Mutating a minibinder against ribose-phosphate pyrophosphokinase

The target is ribose-phosphate pyrophosphokinase.

Target sequence: MSNITFVDESATIKWITFSDKTETCKIEPVKVSGSHGVGFMSIGNHIQINIEDATRDLIRLGLVKDTLSRMGVSDVKLTLGYFPQARADRVFEKGNPLPVKVFADILNSFGFSKVYIFDPHSDVTPALINNVEVISQTTMLNNQLTIIKRYMNDFTLCAPDLGATKKIFDSVQAFGHIDYIQAVKIRDVKTGDIVKCDLTVDKVGGNILIVDDICDGAASFKFLAHKLKEKGADKVGLYVTHGIFSKGLDVLGGYVDYVFCPNIVGGYINQQDIQKFNSK

Starting binder: RRDDRDDDRDRRRALRLAERFIERNRGIDLDDVDYDYEIFELYNDDRHRFLGVLFDIRLRRDDRRRRRYALFFFDPDDDTLIFLGEYEEDDDR

Folding the sequences together gives this model.
């Protein structure tokens, strides 16, 4: 199945990969059957992508957009969700690129009439993307609240570091009946590894939901969940808008009780992996 | 800014699009299963009103009863549905 799909399921995309790893595609409208024979759906103008390989997938977006334009489909909208390179938003020293700008320039050249992104890491990403619509962390979390409450009942939010505080405070203000607690990370200056994770309070109680924009290797969330339980937490959930989980979910077992992730990226896990983790 | 008639229209549209996605993308014939849904307003910073859509679908998998939840975001200004994942649990609650 293609990692790029039509939101209204009006057409299918088939990929052909050549030996030099370049690709082409074929877009075909979906057949519909009725009492008077077979017809085809009108091809929709909104596509969405599940990012599996960011470099390949950037070019795939261009190939799909070009195909749709040739088929007479205009005003094409994209649900991108996760913006690759968003955390690579600074030039640290001479000789380094600004990768977020390079990716954004290429994306902008395709001419999407609207691009939805979720919970961007910083304001740099939306500033670079033409026709962008940001769906904030608060809106994304709000969408998930009913399900989170089914697993966890009442809970307190946890900001896993100081970088997460602004977005979590926005959520606290918007929801009105949820508090948060603050964690801090202390890193080894030489390696950048987390050497300590602590809370700004001595005790916690009840169920705690850690909230952040992205998870990859998950080590810091494992340490934080352990600390929360040491200080009195019952159940610990992890909400991340974007889940890479490059080491799978098993590394969280015994520490994090539930994972909630509306946007899985990178191809390391799928929705069934989360369902299995939460069912244990 | 919207009135009550626009809200009803937007909710019906969100529902129809979500049902189509569930049937075509998730392979669930909604006529063959018991399900409920909820459509609710999402937080917005005052320029757009977005809708959330939640489906609660009762399935039988491996001779067990399961509940599957499907979540969607809907932007009525652009007639746009976005699938925001699914979760599944045992149907013994």
């Amino acid at each position: 199945m293609s990692n790029i799909t039509f939101v209204d399921e009006s057409a299918t995309i088939k990929w052909i990969t050549f030996s030099d790893k370049t690709e082409t595609c074929k877009i075909e409208p979906v057949k519909v059957s009725g009492s008077h024979g077979v017809g085809f759906m009108s091809i929709g103008n909104h596509i969405q992508i599940n990012i599996e390989d960011a470099t390949r997938d950037l070019i795939r977006l261009g190939l799909v957009k070009d195909t749709l334009s040739r088929m007479g489909v205009s005003d094409v909208k994209l649900t991108l969700g996760y913006f690759p390179q968003a955390r690579a938003d600074r030039v640290f020293e001479k000789g380094n690129p600004l990768p977020v700008k390079v990716f954004a320039d290429i994306l902008n050249s395709f001419g999407f009439s609207k691009v939805y992104i979720f919970d961007p890491h910083s304001d740099v990403t939306p500033a670079l993307i033409n026709n962008v619509e940001v769906i904030s962390q608060t809106t994304m979390l709000n969408n998930q609240l009913t399900i989170i409450k089914r697993y966890m009942n009442d809970f307190t939010l946890c900001a896993p570091d100081l970088g997460a505080t602004k977005k979590i405070f926005d959520s606290v203000q918007a929801f009105g009946h949820i508090d948060y607690i603050q964690a801090v990370k202390i890193r080894d200056v030489k390696t950048g590894d987390i050497v300590k994770c602590d809370l700004t309070v001595d005790k916690v109680g009840g169920n705690i939901l850690i909230v952040d924009d992205i998870c990859d290797g998950a080590a810091s969330f494992k340490f934080l969940a352990h600390k929360l339980k040491e200080k009195g937490a019952d159940k610990v959930g992890l909400y991340v808008t974007h889940g890479i989980f490059s080491k799978g979910l098993d590394v969280l077992g015994g520490y994090v009780d539930y994972v909630f992730c509306p946007n899985i990226v990178g191809g390391y896990i799928n929705q069934q992996d989360i369902q299995k983790f939460n069912s244990k | 800014r919207r009135d009550d008639r626009d809200d009803d229209r937007d909710r019906r549209r969100a529902l129809r699009l979500a049902e189509r996605f569930i049937e075509r993308n998730r392979g669930i014939d909604l006529d063959d299963v018991d399900y409920d849904y909820e459509i609710f307003e999402l937080y917005n910073d005052d320029r757009h009103r977005f809708l959330g859509v939640l489906f609660d679908i009762r399935l039988r998998r491996d001779d067990r009863r399961r509940r599957r939840y499907a979540l969607f975001f809907f932007d009525p200004d652009d007639d746009t549905l976005i699938f925001l994942g699914e979760y599944e649990e045992d149907d013994d609650r």

Every structure here is predicted, and every binding outcome is inferred from those structures, with nothing measured.

Round 1. F50H/T80Y vs. the running best, for now the starting binder: a large predicted advantage to the running best. Binder Phe50 only grazes target Glu133, while Thr80 hydrogen-bonds to target His46 and rests against Tyr116. The variant has no reliable pose. Tyrosine may be too bulky for the threonine's spot, though either mutation could be responsible.

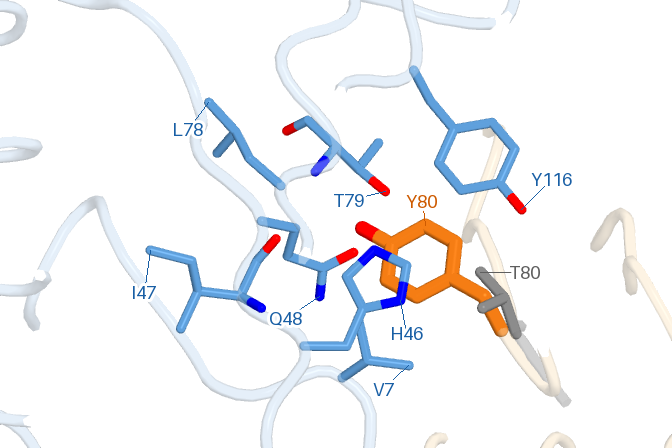
T80Y overlaid on the earlier pose near target His46 and Tyr116, with the old side chain gray, the new one orange and target residues blue. The close-ups each come from a single predicted structure, whose polar contacts are dashed; the text follows the consensus of the predictions, so the two can differ.

Round 2. Against the running best, R67K is predicted to make a much poorer binder. Binder Arg67, on strand 3, sits near the like-charged target Arg150, and lysine keeps that charge. The contacts don't explain why such a mild swap leaves the placement uncertain.

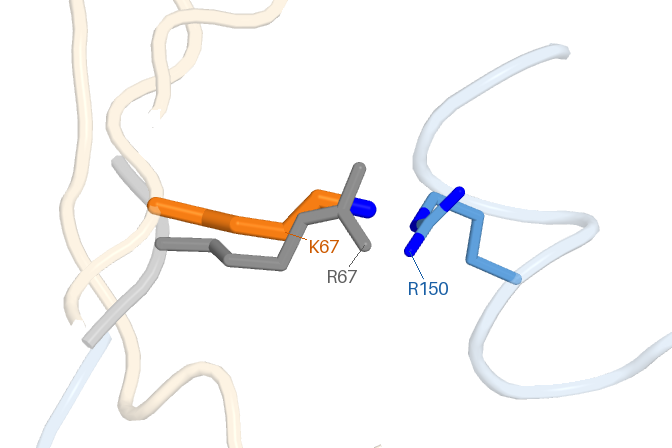
R67K beside target Arg150.

Round 3. With D75E/I82V, the binder is likely far looser than the running best, and its docking is unresolved. Binder Asp75 forms a salt bridge with target Lys114 and a hydrogen bond with Tyr116; binder Ile82 lies against target Thr79, Tyr116 and Phe118. A longer acid could overshoot its partners, and valine could underfill the patch.

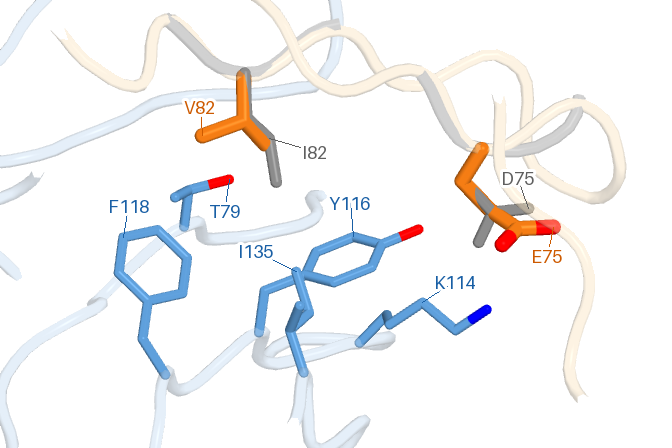
D75E/I82V overlaid on the earlier pose, with target Thr79, Lys114, Tyr116 and Phe118.

Round 4. Flagging L54A/E86K: probably much looser than the running best. Binder Leu54 covers target Thr146 and Ile147, and Glu86 hydrogen-bonds to target Gln271 through its backbone. No dependable pose emerges. Alanine removes nonpolar surface and lysine reverses a charge, but their effects can't be separated.

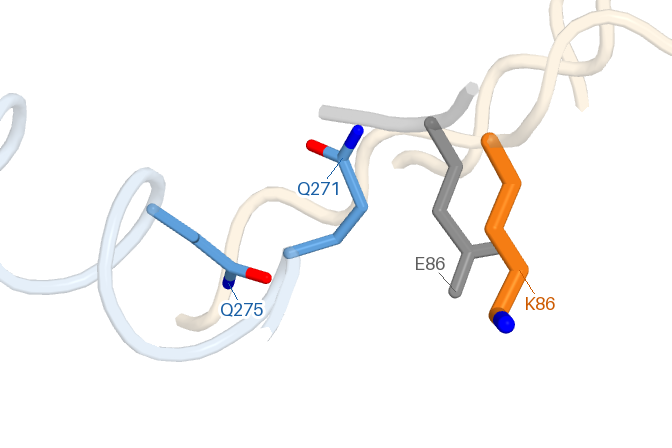
E86K near target Gln271 and Gln275.

Round 5. F72Y vs. the running best: predicted binding heavily favors the running best. Binder Phe72 meets target Asn143 through a backbone hydrogen bond, which tyrosine could also make. That contact gives no reason for the variant's failure to dock convincingly.

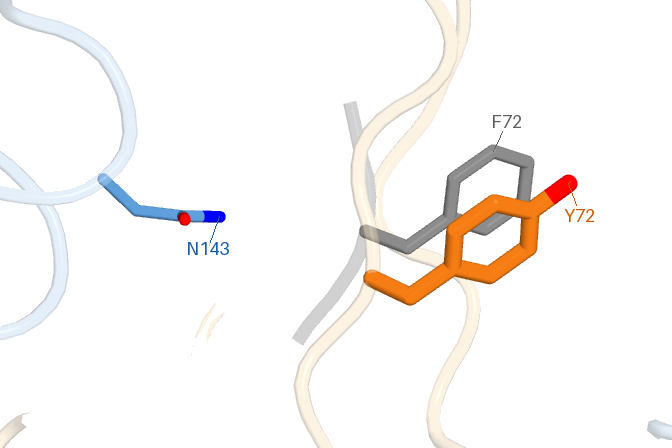
F72Y next to target Asn143.

Round 6. H48L/L84I is predicted to leave the binder far weaker than the running best, without a trustworthy pose. Binder His48 hydrogen-bonds to target Glu133, which a leucine side chain cannot do. Binder Leu84 nestles against target Phe118, Met140 and Asn143, with a backbone hydrogen bond to Gln144. Isoleucine branches closer to the backbone and may fit differently.

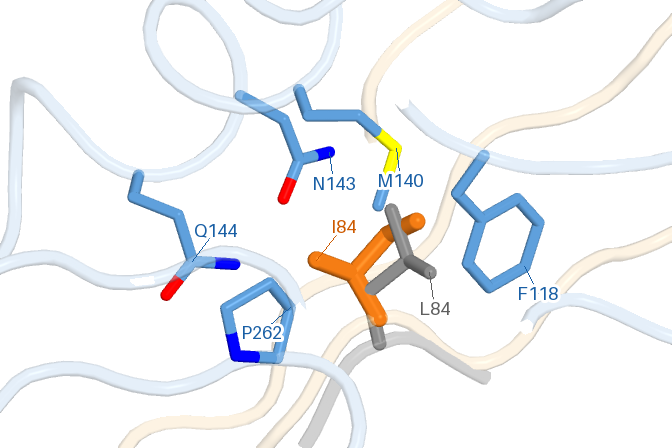
L84I overlaid on the earlier pose, with target Phe118, Met140, Asn143 and Gln144.

Round 7. The F40V/R66E variant likely binds far more loosely than the running best. Binder Phe40 leans on target Asn143 and Arg66 brushes target Ser279; neither replacement keeps a steady contact. Binder Leu42 also loses Asn143, and Leu54 loses target Ile147. New contacts, including a hydrogen bond from binder Glu38 to target Thr146, apparently don't compensate.

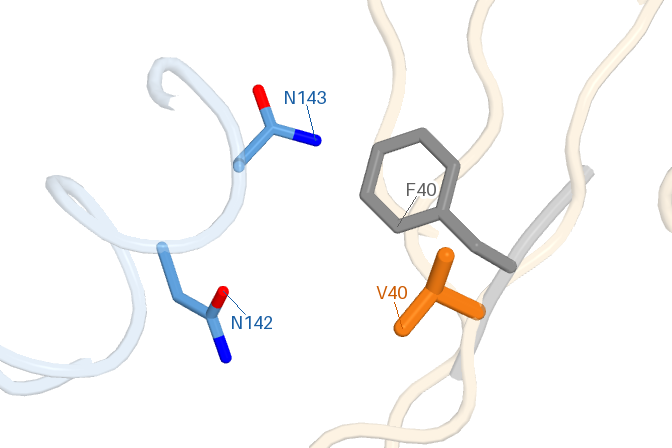
F40V beside target Asn142 and Asn143.

Round 8. Flagging R26V: expected to be much looser than the running best. Binder Arg26, in helix 1, has no lasting target contact, yet the variant cannot be placed with confidence. Valine suits helices less well than arginine, but the contacts themselves offer no explanation.

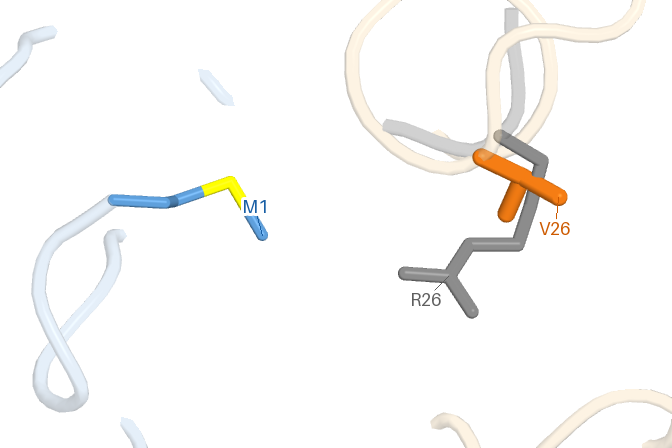
R26V overlaid on the earlier pose, with target Met1.

Round 9. L84Y vs. the running best: a clear predicted advantage to the running best. Binder Leu84's hold on target Phe118, Met140, Asn143 and Gln144 disappears with tyrosine. Binder Phe83 picks up target Pro262, but other packing is lost, including binder Leu71 on target Ile147. This single mutation suggests the site, in this pose, suits leucine's shape better than a large polar ring.

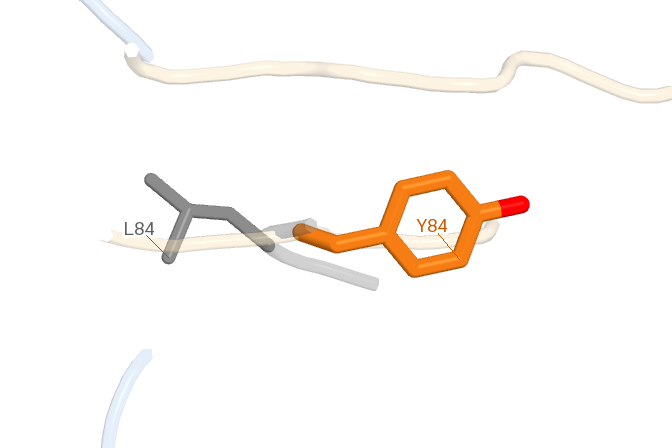
L84Y with the old binder laid onto the new pose and no target residue close enough to draw.

Round 10. Against the running best, L54I/D78K is predicted to give a far poorer binder, with no credible pose. Binder Asp78, in a loop, touches target Lys77 and forms a salt bridge with Lys114, so lysine there would plausibly be repelled. Reshaping binder Leu54 over target Thr146 and Ile147 could also contribute.

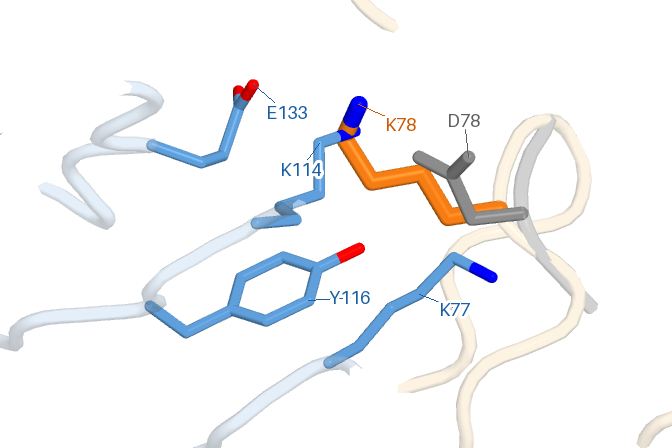
D78K overlaid on the earlier pose, near target Lys77 and Lys114.

Round 11. With Y87F, the binder is likely much looser than the running best and has no settled placement. Binder Tyr87 packs against target Ile147, Phe260 and Ile274 while hydrogen-bonding to Gln144 and the Cys261 backbone. Only the hydroxyl is removed, so those hydrogen bonds probably help anchor strand 4.

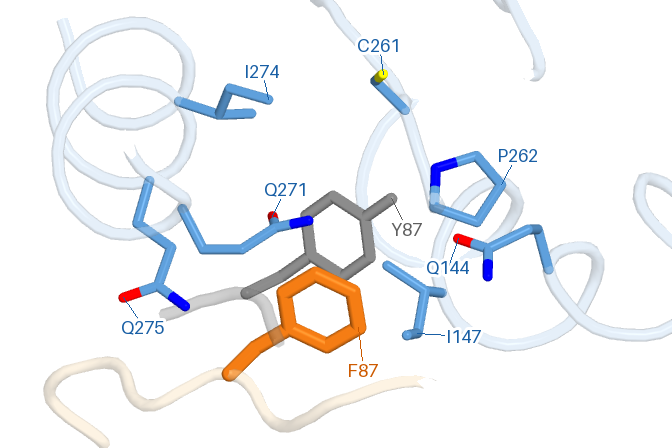
Y87F among target Gln144, Ile147, Cys261 and Ile274.

Round 12. Flagging T80R/L84I: probably far looser than the running best, with uncertain docking. Binder Thr80's contacts with target His46 and Tyr116 may need a small side chain, since arginine, like tyrosine earlier, is much larger. However, neither is tested alone, and L84I again alters the residue facing target Phe118 and Met140.

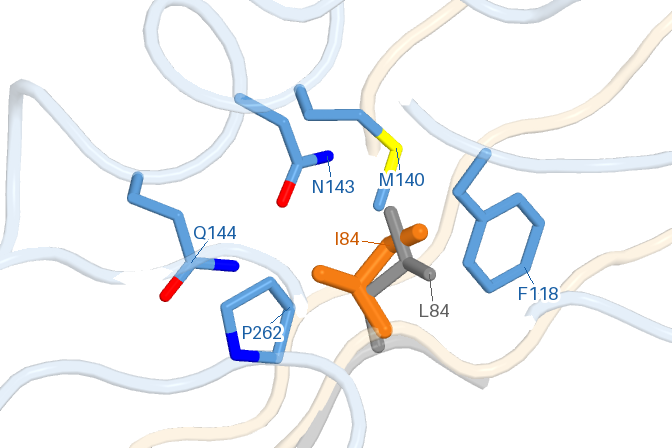
L84I overlaid on the earlier pose, near target Phe118, Met140 and Pro262.

Round 13. G85Q vs. the running best: a clear predicted advantage to the variant, which is carried forward. Binder Gly85 hardly reaches target Pro262 and Gln271. Glutamine hydrogen-bonds to Gln144 and Gln271 and packs against the latter. Its amide can both donate and accept, a plausible match for these polar partners, and strands generally favor it over glycine. The pose also shifts: binder Phe21 gains target Asp8 and Glu9, while Leu54 loses target Ile147, so the benefit may not be purely local.

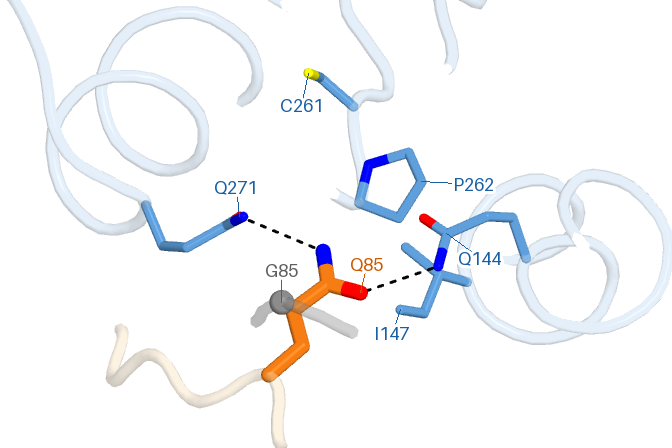
G85Q with target Gln144, Pro262 and Gln271.

Round 14. Against the new running best, N44Q/L71N is predicted to make a better binder, and both mutations are kept. Binder Gln44 retains Asn44's hydrogen bonds to target Ser136, Thr139 and the Val134 and Ser136 backbones, while its packing moves from Thr139 to Ile135 and Ser136. Binder Leu71 packs against target Asn143 and Ile147; Asn71 instead hydrogen-bonds to Asn143. Extra reach and amide pairing could each help, but neither is isolated.

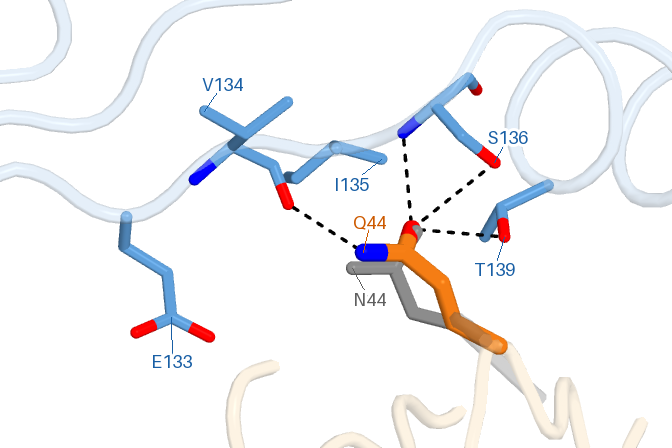
N44Q alongside target Val134, Ile135, Ser136 and Thr139.

Round 15. The F73I/F83W variant is likely looser than the running best. Binder Phe73 spans target Ile135, Thr139 and Asn143, whereas isoleucine touches Met140 and Asn143. Binder Trp83 keeps Phe83's contacts with target Phe118 and Pro262 but loses Met140. Binder Gln44 and Phe50 also lose packing, despite gains elsewhere. Phenylalanine may fit better at one or both sites.

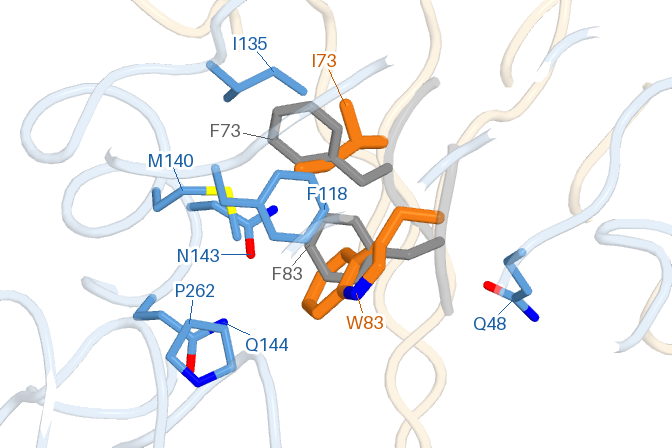
F73I/F83W with target Phe118, Ile135, Met140, Asn143 and Pro262.

Round 16. Flagging D63G: probably indistinguishable from the running best, which stays. Neither aspartate nor glycine at this binder loop position contacts the target consistently, which fits the neutral result.

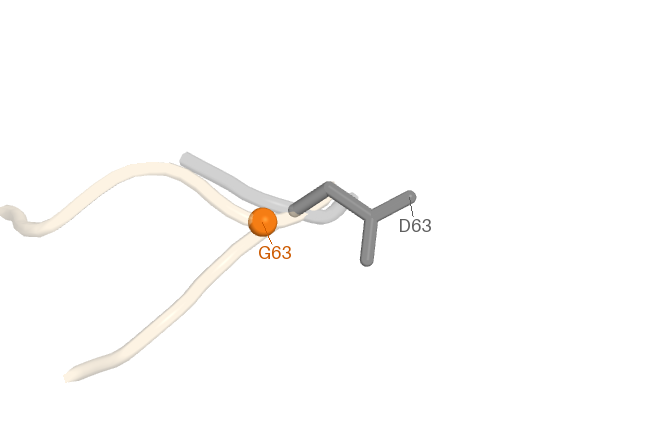
D63G, with no target residue near enough to draw.

The overall best design carries N44Q/L71N/G85Q. It has a confidently modelled interface and is predicted to bind far better than the starting binder.

Final sequence: RRDDRDDDRDRRRALRLAERFIERNRGIDLDDVDYDYEIFELYQDDRHRFLGVLFDIRLRRDDRRRRRYANFFFDPDDDTLIFLQEYEEDDDR

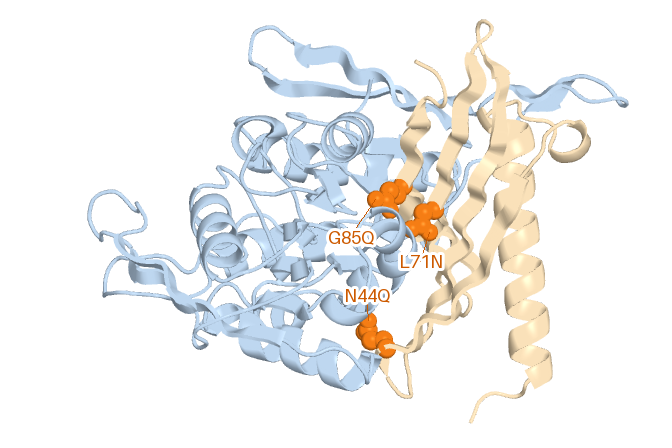
The final complex, with the target pale blue, the binder pale orange and side chains changed from the start as orange spheres.

For this target, the predictions favor a binder sheet combining amide hydrogen bonds with nonpolar packing. The best-supported choice is glutamine at binder position 85, facing target Gln144 and Gln271. Binder Gln44, along target Val134 to Thr139, and Asn71, opposite target Asn143, are favored as a pair. Binder Phe73, Ile82 and Phe83 cover the patch around target Phe118, Ile135 and Met140.

The models also favor keeping binder Asp78 by target Lys114, Asp75 by Tyr116, a small polar Thr80 by His46, and His48 by Glu133, though these are only tested in paired mutations. Binder Tyr87 is worth retaining, although its hydrogen-bond partner in the final pose is target Arg150.

The predictions argue against a positive charge facing the target's lysines, bulk at binder position 80, and, in the starting pose, tyrosine at 84 or phenylalanine at 87. Even R67K and F72Y are predicted to unsettle the starting complex, so a conservative mutation is not automatically a safe one.